# Designing an antibody against a putative antidote protein

The surface covered by this antibody Fv combines a loop near the target's N-terminus with neighboring helices that expose both acidic and hydrophobic side chains. The target is a putative plasmid maintenance system antidote protein from Maricaulaceae, or possibly one domain of it.

Target sequence: MASGVLPSLDIHPGEVLKEDFMVPLGLSAVALAARLHTTPANVSRIVNGKQAVSAEMALRLARAFGTTPGFWLNLQSQYDIAALGDRLIEIEREVEPL

Starting design: VH: QVQLVQSGAEVKKPGSSVKVSCKAFGGSFSDLYISWVRQAPGQGLEWMGRINPKKGTTNYAQKFQGRVTLIADKSTNTAYMELSSLRSEDTAVYYCAGGYTSPKGATGFIWGQGTMVTVSS VL: DIQMTQSPSSLSASVGDRVTITCRASQGVALRLAWYQQKPEKAPKSLIYAANKLSSGVPSRFSGSGSGTDFTLTISSLQPEDFATYYCQQYLYLPHTFGGGTKVEIK

Computed backbone of the complex, before any changes:
């Protein structure tokens, strides 16, 4: 079914990893984990948005897929800011521009 | 299939505000991410911002930050775009566009019919 | 902001021609690229999403390809109803920027 899991404007890098890389290449979490020298559980947590892409993982993903490490880290940063929700508004109220 | 129906054309004076509505029919409004895009006469498409109706979170293009406000009213399945301090260069057709998740019959983005806003003295 | 560069800005073609339109992103956008068709005084119509997936009801003569920075929309055999302006849009990074458009005219 079309789930309530829409393409989020808060795109987690794990969604990009799954939908834009793994699915088109026919890669399972197990196969990717073997290539990255990590565990399938680690890949699964990233893909499901339960774990951030670290600098180390960004390097591994960049090597595997021919991206830059910054590609993954920039997506993570965009997600982290977007995920703040109401906290973003609170920070904007608290902190005066210089 | 969701359809987006926008409010009618408006003529506004410089310095005033306009509020364009975008009502969703035939599906779940809170499952749509609503973007607003404008097109000046004879020009291309310009992204203004988006709102997540479920969370109420917004993102705006820097050009419009401070002048545009996006609102979602889940009780009426209606999104609104309010643009303040209108200038003649804001004369354009304003579109809402909704996005769904791709795999389950999603068609990319669904567009409203557009709302002409004319700003003249 | 990611710049989206479309080429050509316009082209003339005959019914039956193969038409290709390109879109280049200033940074990689993976597969998060859409194509739209717009006729005069009408709203844009979704053609392609996710770089290569056909939107519902779109004829199979339309196809999309590419990933990362370079993308192509192809119309395999141009029909009279295909004379329109075509736009690409990346939707990976905010703001979700559009290309400048490509006007396809009858020769």
């Amino acid at each position: 079914m079309a789930s309530g899991v829409l393409p989020s404007l808060d795109i987690h890098p794990g969604e990009v990893l799954k939908e834009d890389f793994m699915v088109p290449l026919g890669l399972s979490a197990v196969a990717l984990a073997a290539r990255l020298h990590t565990t399938p559980a680690n890949v699964s947590r990233i893909v499901n948005g339960k774990q951030a892409v670290s600098a180390e993982m960004a390097l591994r993903l960049a090597r595997a897929f021919g991206t830059t490490p910054g590609f993954w880290l920039n997506l993570q940063s965009q997600y982290d800011i977007a995920a703040l929700g109401d906290r973003l508004i609170e920070i904007e109220r608290e902190v005066e521009p210089l | 299939q969701v359809q987006l129906v926008q409010s009618g054309a408006e003529v506004k004076k410089p310095g005033s505000s306009v509020k364009v509505s975008c009502k969703a029919f035939g599906g779940s409004f809170s499952d749509l991410y609503i973007s607003w895009v404008r097109q000046a006469p004879g020009q291309g498409l310009e992204w203004m911002g988006r709102i997540n109706p479920k969370k109420g979170t917004t993102n705006y293009a820097q050009k419009f930050q401070g002048r545009v406000t996006l609102i979602a009213d889940k009780s009426t399945n209606t999104a609104y775009m309010e643009l303040s301090s209108l200038r003649s260069e804001d004369t354009a057709v304003y579109y809402c566009a909704g996005g769904y998740t791709s795999p389950k019959g999603a068609t990319g983005f669904i567009w409203g019919q557009g709302t002409m806003v004319t700003v003249s003295s | 902001d990611i710049q989206m560069t479309q080429s050509p800005s316009s082209l003339s073609a005959s019914v039956g021609d193969r038409v290709t339109i390109t879109c280049r992103a200033s940074q990689g956008v993976a597969l998060r690229l859409a194509w739209y068709q717009q006729k005069p005084e009408k709203a844009p119509k979704s053609l392609i999403y996710a770089a290569n997936k056909l939107s519902s009801g779109v004829p199979s003569r339309f196809s999309g390809s590419g990933s990362g920075t370079d993308f192509t929309l192809t119309i395999s055999s141009l029909q009279p109803e295909d004379f329109a302006t075509y736009y690409c849009q990346q939707y990976l990074y905010l703001p979700h920027t559009f290309g400048g458009g490509t006007k396809v005219e009858i020769k």

All structures and outcomes here are computational predictions, not experimental measurements. Numbering runs sequentially along each chain; binder residues are marked heavy or light.

At the start, light A30, L31 and R32 in CDR-L1 gather around target D20, while light L92, Y93 and L94 in CDR-L3 meet target I11, F71, N74, L75 and Q78. The heavy chain touches target L6, L9, D10 and G85. Each variant is built from, and compared with, the best design so far, called the incumbent.

## 1. What does light A30R do?

The calculation strongly disfavors it. Light A30 fits against target D20, F21 and F71, whereas the arginine variant cannot be placed reliably on the target. Arginine could in principle pair with D20, but it is probably too long and polar for this partly aromatic spot.

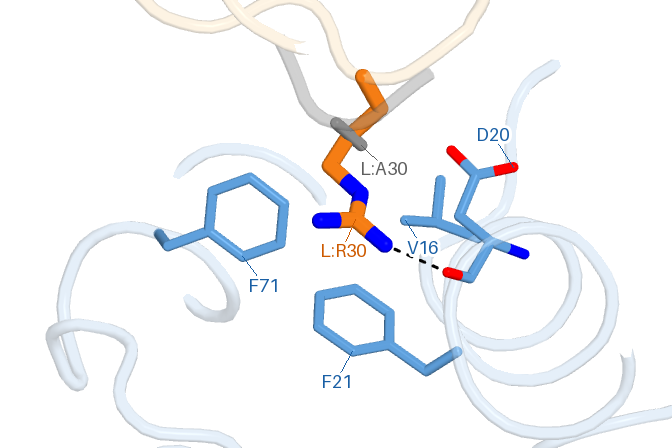
Light A30R beside target D20, F21 and F71, with the old side chain gray, the new one orange and target residues blue, as in all close-ups. The close-ups each come from a single predicted structure, whose polar contacts are dashed; the text goes by what most predictions agree on, which may be fewer bonds.

## 2. How does light G28A + L92R fare?

It ranks far lower, with no dependable binding mode. Light G28 only grazes target F71, but light L92 lies against target I11, F71 and L75. A charge among those hydrophobic side chains is a plausible cause, although the two changes are not tested separately.

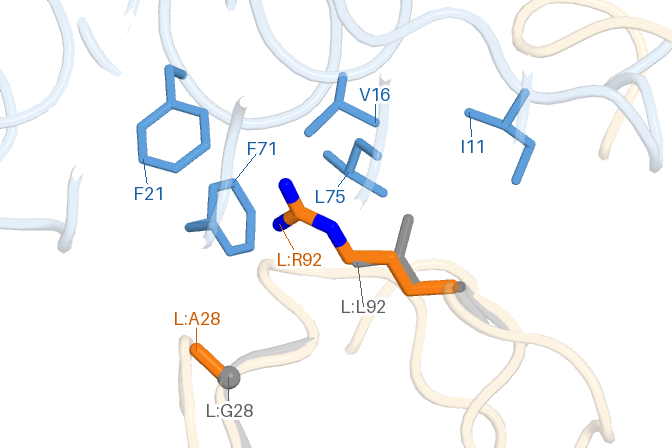
Light G28A + L92R with target I11, F71 and L75.

## 3. What follows from heavy G99Q + T107N?

Computed binding goes up, and this variant becomes the incumbent. Both positions lie in CDR-H3. Heavy G99 only brushed target L6, and neither T107 nor the new residues hold a steady contact.

The binder shifts, however. Heavy K104 now lies against target D10 and hydrogen-bonds to its backbone, and light L31 reaches target P24. Heavy Y33 and Y100 leave target L9 and L6 respectively, and light L92 loses its backbone hydrogen bond to target Q78. The benefit seems indirect, perhaps through loop shape, and belongs to the pair.

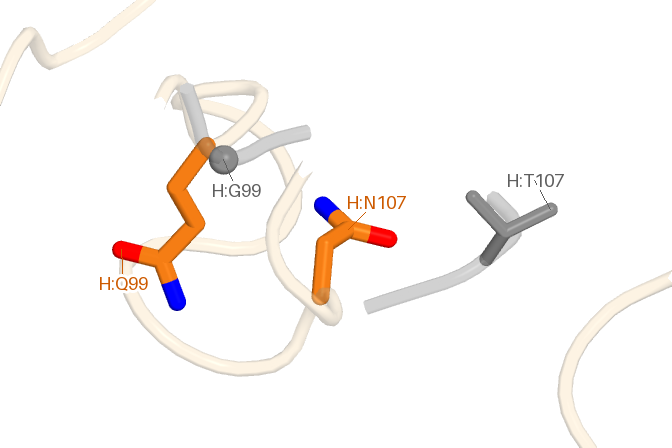
Heavy G99Q + T107N, with no target residue near enough to draw.

## 4. What happens with light L31I?

The ranking hardly moves, so the incumbent stays. Light L31 touches target D20 and P24 and makes a backbone hydrogen bond to D20. Isoleucine keeps only the packing against D20, which suggests that the other contacts are not essential.

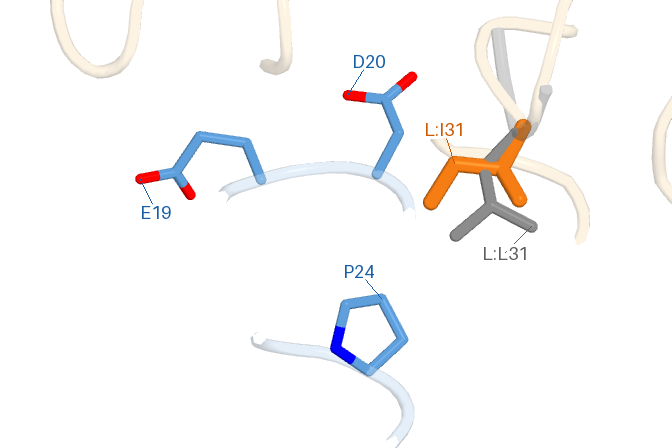
Light L31I beside target E19, D20 and P24.

## 5. What about light L31V + L92S?

By the model, this variant is much less likely to bind, and its placement is uncertain. Valine shortens the light-chain side chain beside target D20 and P24, while small, polar serine replaces the leucine covering target F71 and L75. Since light 31 tolerated isoleucine, suspicion leans toward the serine, though valine may also contribute.

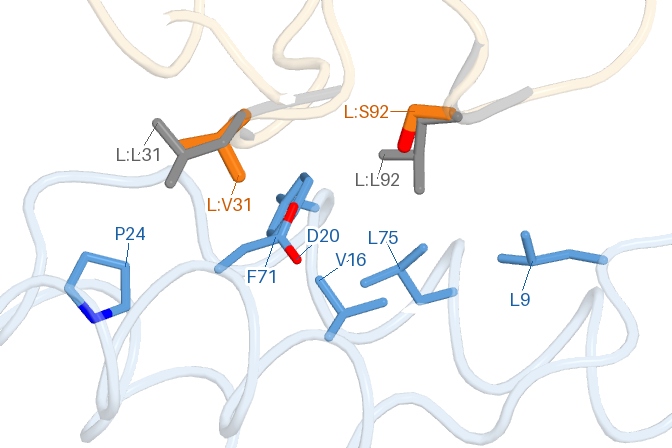
Light L31V + L92S with target D20, P24, F71 and L75.

## 6. Where does light R32Q rank?

It falls far below the incumbent. Light R32 rests against target D20 and forms a salt bridge with it; with glutamine, no convincing complex emerges. Glutamine can donate hydrogen bonds but is shorter and neutral, so this single change points to a need for arginine's charge, reach or both.

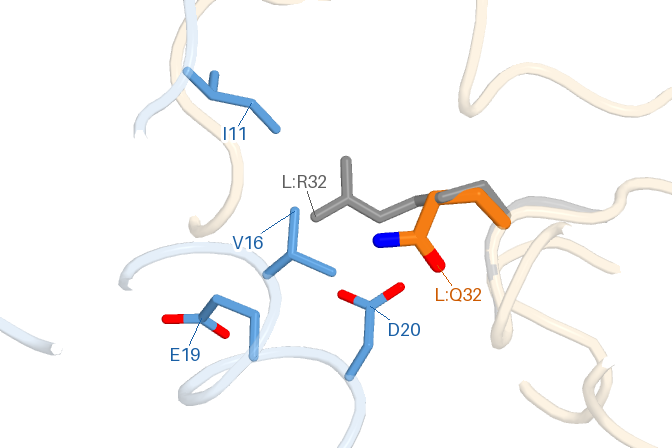
Light R32Q near target V16, E19 and D20.

## 7. How does light A30V + Y93E compare?

Computed binding drops sharply, leaving no trustworthy arrangement to inspect. Valine adds branching where light A30 meets target D20, F21 and F71. Glutamate replaces the ring of light Y93, which hydrogen-bonds to target N74 and lies against L75 and Q78. Crowding, a charge beside target L75, or both could be responsible.

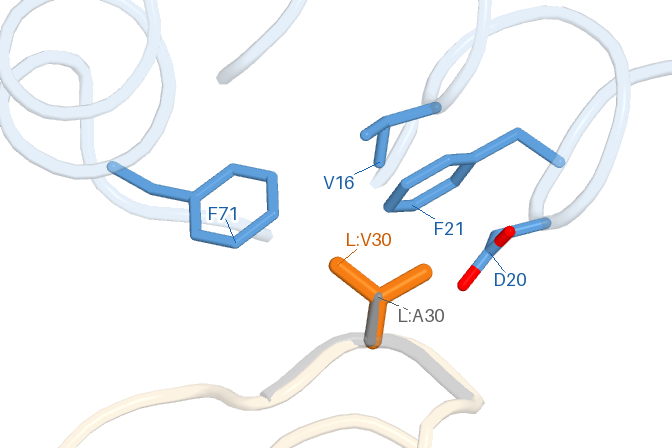
Light A30V, one of this variant's changes, with target D20, F21 and F71.

## 8. What comes of light L31I + Y93L?

It ranks about level with the incumbent, which is retained. Light I31 again keeps only its packing on target D20. Light L93 gives up tyrosine's hydrogen bond to target N74 and its contact with L75, but keeps Q78 and reaches L9. The binder also shifts, taking heavy K104 from target D10 to E15.

Because light L31I alone made little difference, the tyrosine hydroxyl appears dispensable, at least with a hydrophobic replacement and room to readjust.

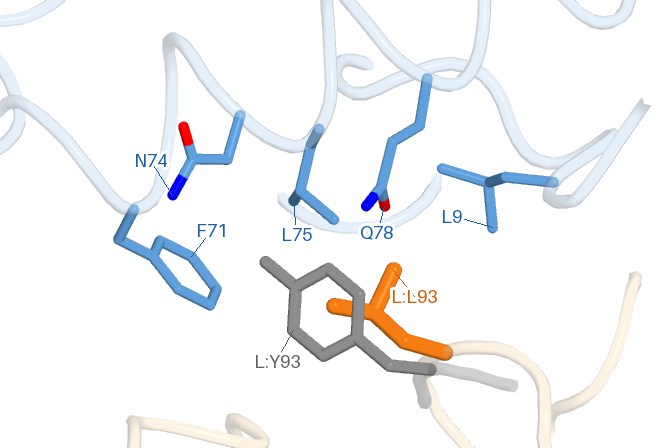
Light Y93L, one of this variant's changes, among target L9, N74, L75 and Q78.

## 9. What is the effect of heavy N59R + light R32N?

The pair is heavily disfavored by the calculation, which finds no reliable fit. Heavy N59 in CDR-H2 makes only glancing contact with target P7, whereas light R32 supplies the salt bridge to target D20. As with glutamine, losing that bridge could account for the result, leaving the effect of heavy R59 unknown.

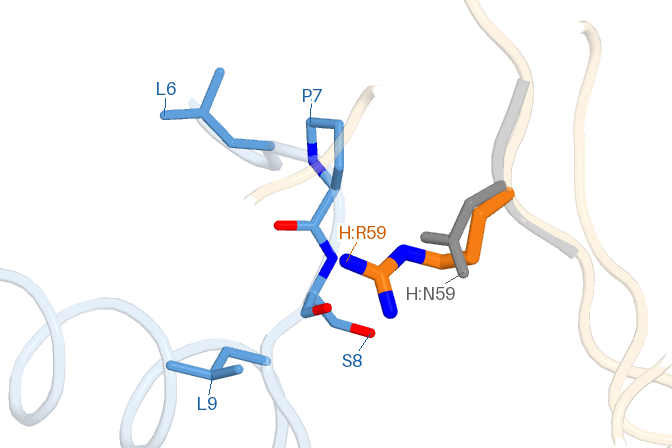
Heavy N59R, one of this variant's changes, near target P7, S8 and L9.

## 10. What does heavy G105S + A106G do?

This variant ranks higher and takes over as the incumbent. Neither CDR-H3 position has a lasting target contact before or after. Elsewhere, light Y93 gains contact with target L9, and heavy K104 lets go of target D10. Moving the flexible glycine along by one position may alter the loop's shape, but the contacts do not clearly explain the gain.

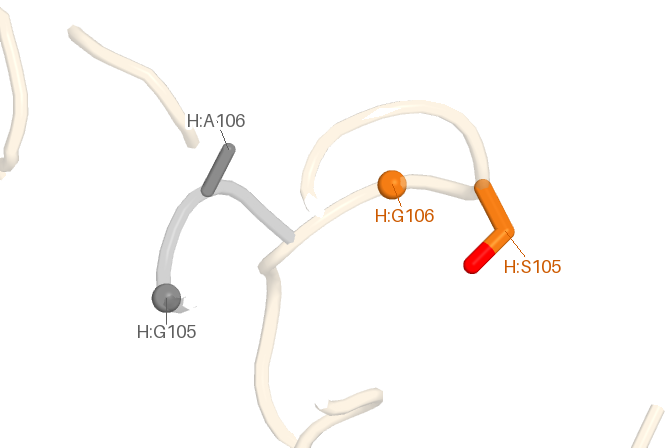
Heavy G105S + A106G, with no target residue close enough to show.

## 11. How does light L94F fare?

The model finds it more likely to bind, making it the new incumbent. Light L94 touched only target S8. Phenylalanine extends along target S8, L9 and D10, and its backbone hydrogen-bonds to that of S8, although light L92 loses a contact with target L9. The broad ring probably covers this loop better and may help hold the backbones together.

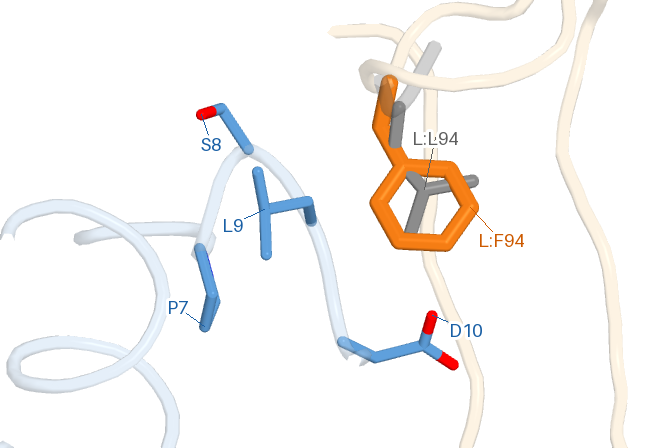
Light L94F alongside target S8, L9 and D10.

## 12. What happens with light R32F + Y93F?

Computed binding goes down steeply, and the complex is poorly defined. Light F32 cannot form arginine's salt bridge to target D20. Light F93 keeps the ring that lay against target S8, L9 and L75 but lacks the hydroxyl that bonded to N74. Since leucine was tolerated at light 93, the missing arginine is the likelier cause.

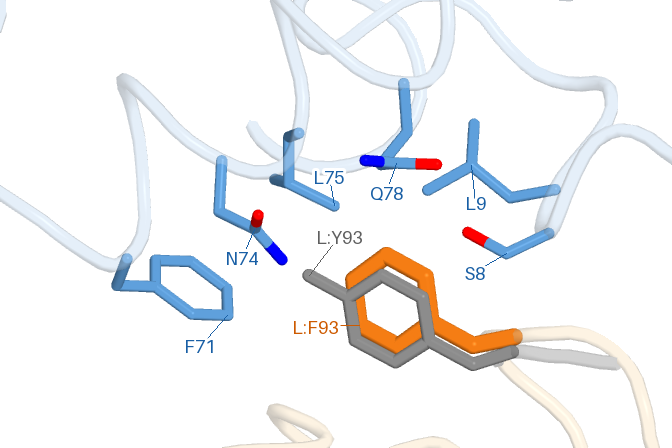
Light Y93F, one of this variant's changes, with target S8, L9, N74 and L75.

## 13. Where does light A30Y + L92F rank?

It lands well beneath the incumbent, without a credible docking position. Light A30 touches target D20 and F71, and light L92 touches target L75. Aromatic rings can suit hydrophobic surfaces, but here they may need more room than is available. Either change could be responsible.

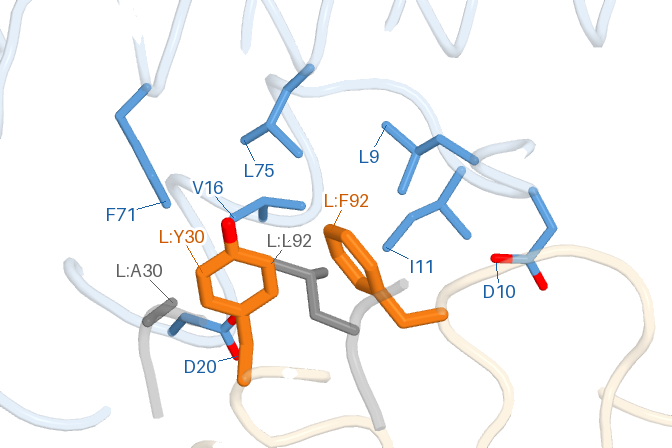
Light A30Y + L92F with target D20, F71 and L75.

## 14. What about light F94V?

It ranks lower, so phenylalanine stays. Valine touches only target S8, giving up L9, D10 and the backbone hydrogen bond, while light Y93 also loses contact with S8. Together with the leucine comparison, this suggests that size and shape matter here beyond hydrophobicity alone.

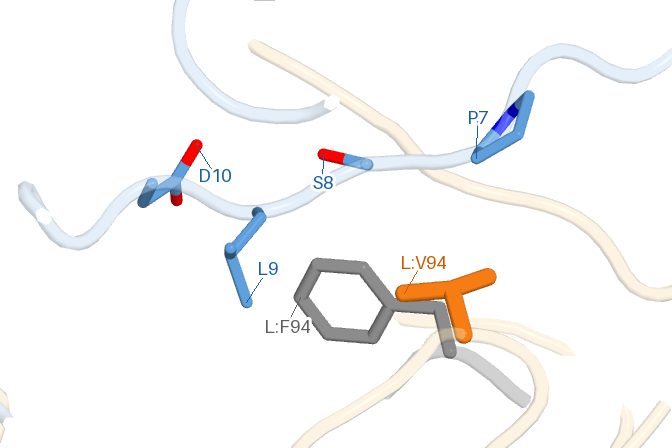
Light F94V alongside target S8, L9 and D10.

## 15. What follows from light R32M?

Predicted binding falls a long way, and no binding mode is well supported. Methionine offers a long, flexible side chain but cannot reproduce the salt bridge from light R32 to target D20. With the glutamine result, this suggests that neither packing nor neutral hydrogen bonding replaces the charge.

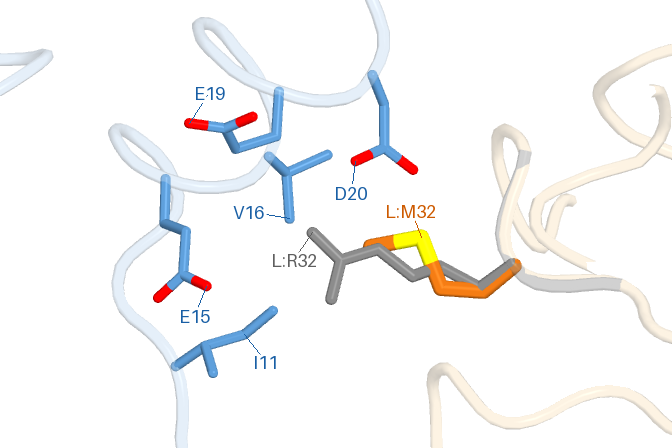
Light R32M near target E15, E19 and D20.

## 16. How does light R32H + F94D compare?

The calculation disfavors it by a wide margin and cannot position it with confidence. Histidine is shorter than arginine and mostly neutral, a poor substitute opposite target D20. Aspartate removes the ring lying along target S8, L9 and D10 and brings a like charge near D10. Both changes plausibly hurt, in unknown proportions.

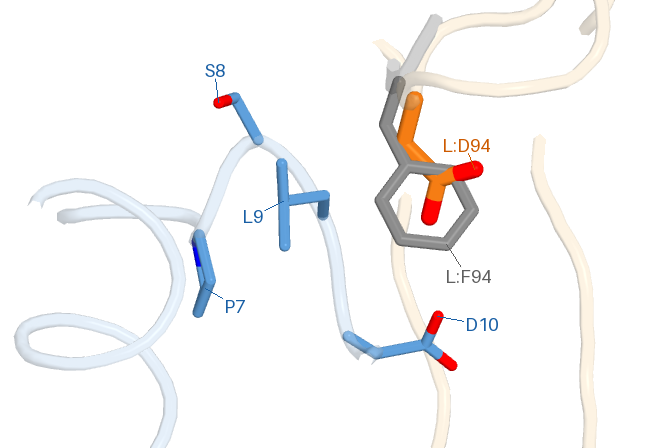
Light F94D, one of this variant's changes, beside target S8, L9 and D10.

## 17. What comes of light G28K + A30I?

This variant is far less likely to bind by the model, with no settled placement. Lysine adds bulk and charge where light G28 skims target F71, and isoleucine enlarges light A30 against target D20 and F71. Crowding at light 30 would fit the earlier results there, though lysine may share the cost.

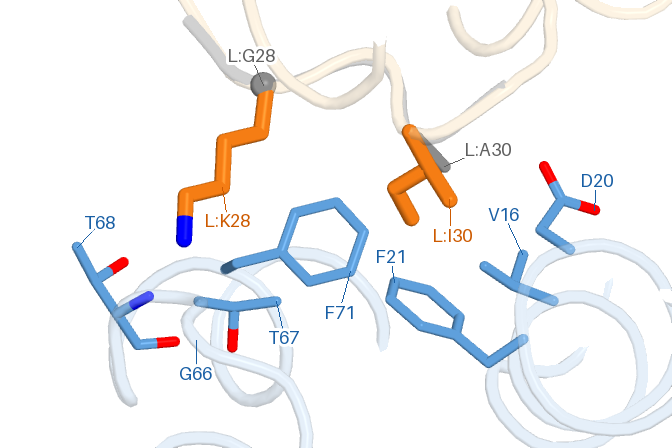
Light G28K + A30I with target D20, F21 and F71.

## What this target wants from a binder

The best design is variant 11, carrying heavy G99Q + G105S + A106G + T107N and light L94F. It ranks far above the start, and its interface is predicted with confidence.

Final design: VH: QVQLVQSGAEVKKPGSSVKVSCKAFGGSFSDLYISWVRQAPGQGLEWMGRINPKKGTTNYAQKFQGRVTLIADKSTNTAYMELSSLRSEDTAVYYCAGQYTSPKSGNGFIWGQGTMVTVSS VL: DIQMTQSPSSLSASVGDRVTITCRASQGVALRLAWYQQKPEKAPKSLIYAANKLSSGVPSRFSGSGSGTDFTLTISSLQPEDFATYYCQQYLYFPHTFGGGTKVEIK

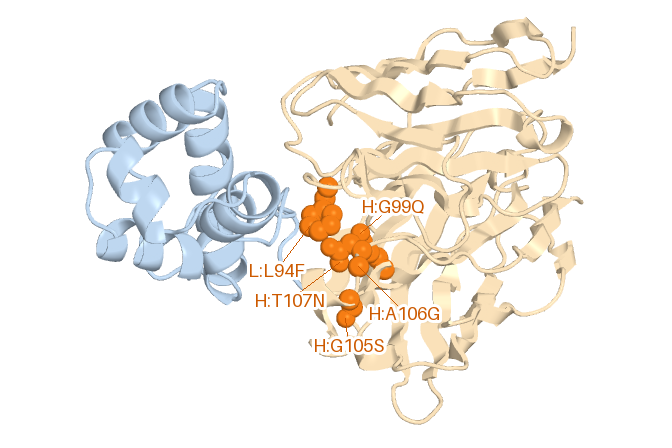
The final complex, with the target pale blue, the binder pale orange and side chains that differ from the start as orange spheres.

The light chain carries most of the modelled interface. The predictions favor arginine at light 32, paired with target D20; a small alanine at light 30, against target D20 and F71; and phenylalanine at light 94, along target S8 to D10. They also support keeping leucine at light 92 beside target L75, although it was only changed in combinations. Light 31 accepts leucine or isoleucine, and light 93 tyrosine or, in the one combination tested, leucine.

On the heavy chain, R50 forms a salt bridge with target D10 and P103 rests against target E19, though neither was varied. The favored CDR-H3 changes come in pairs and seem to act indirectly.

The predictions argue against removing the charge at light 32, enlarging light 30 or shrinking light 94. Less certainly, they discourage polar or bulkier residues at light 92 and acidic ones at light 93 and 94.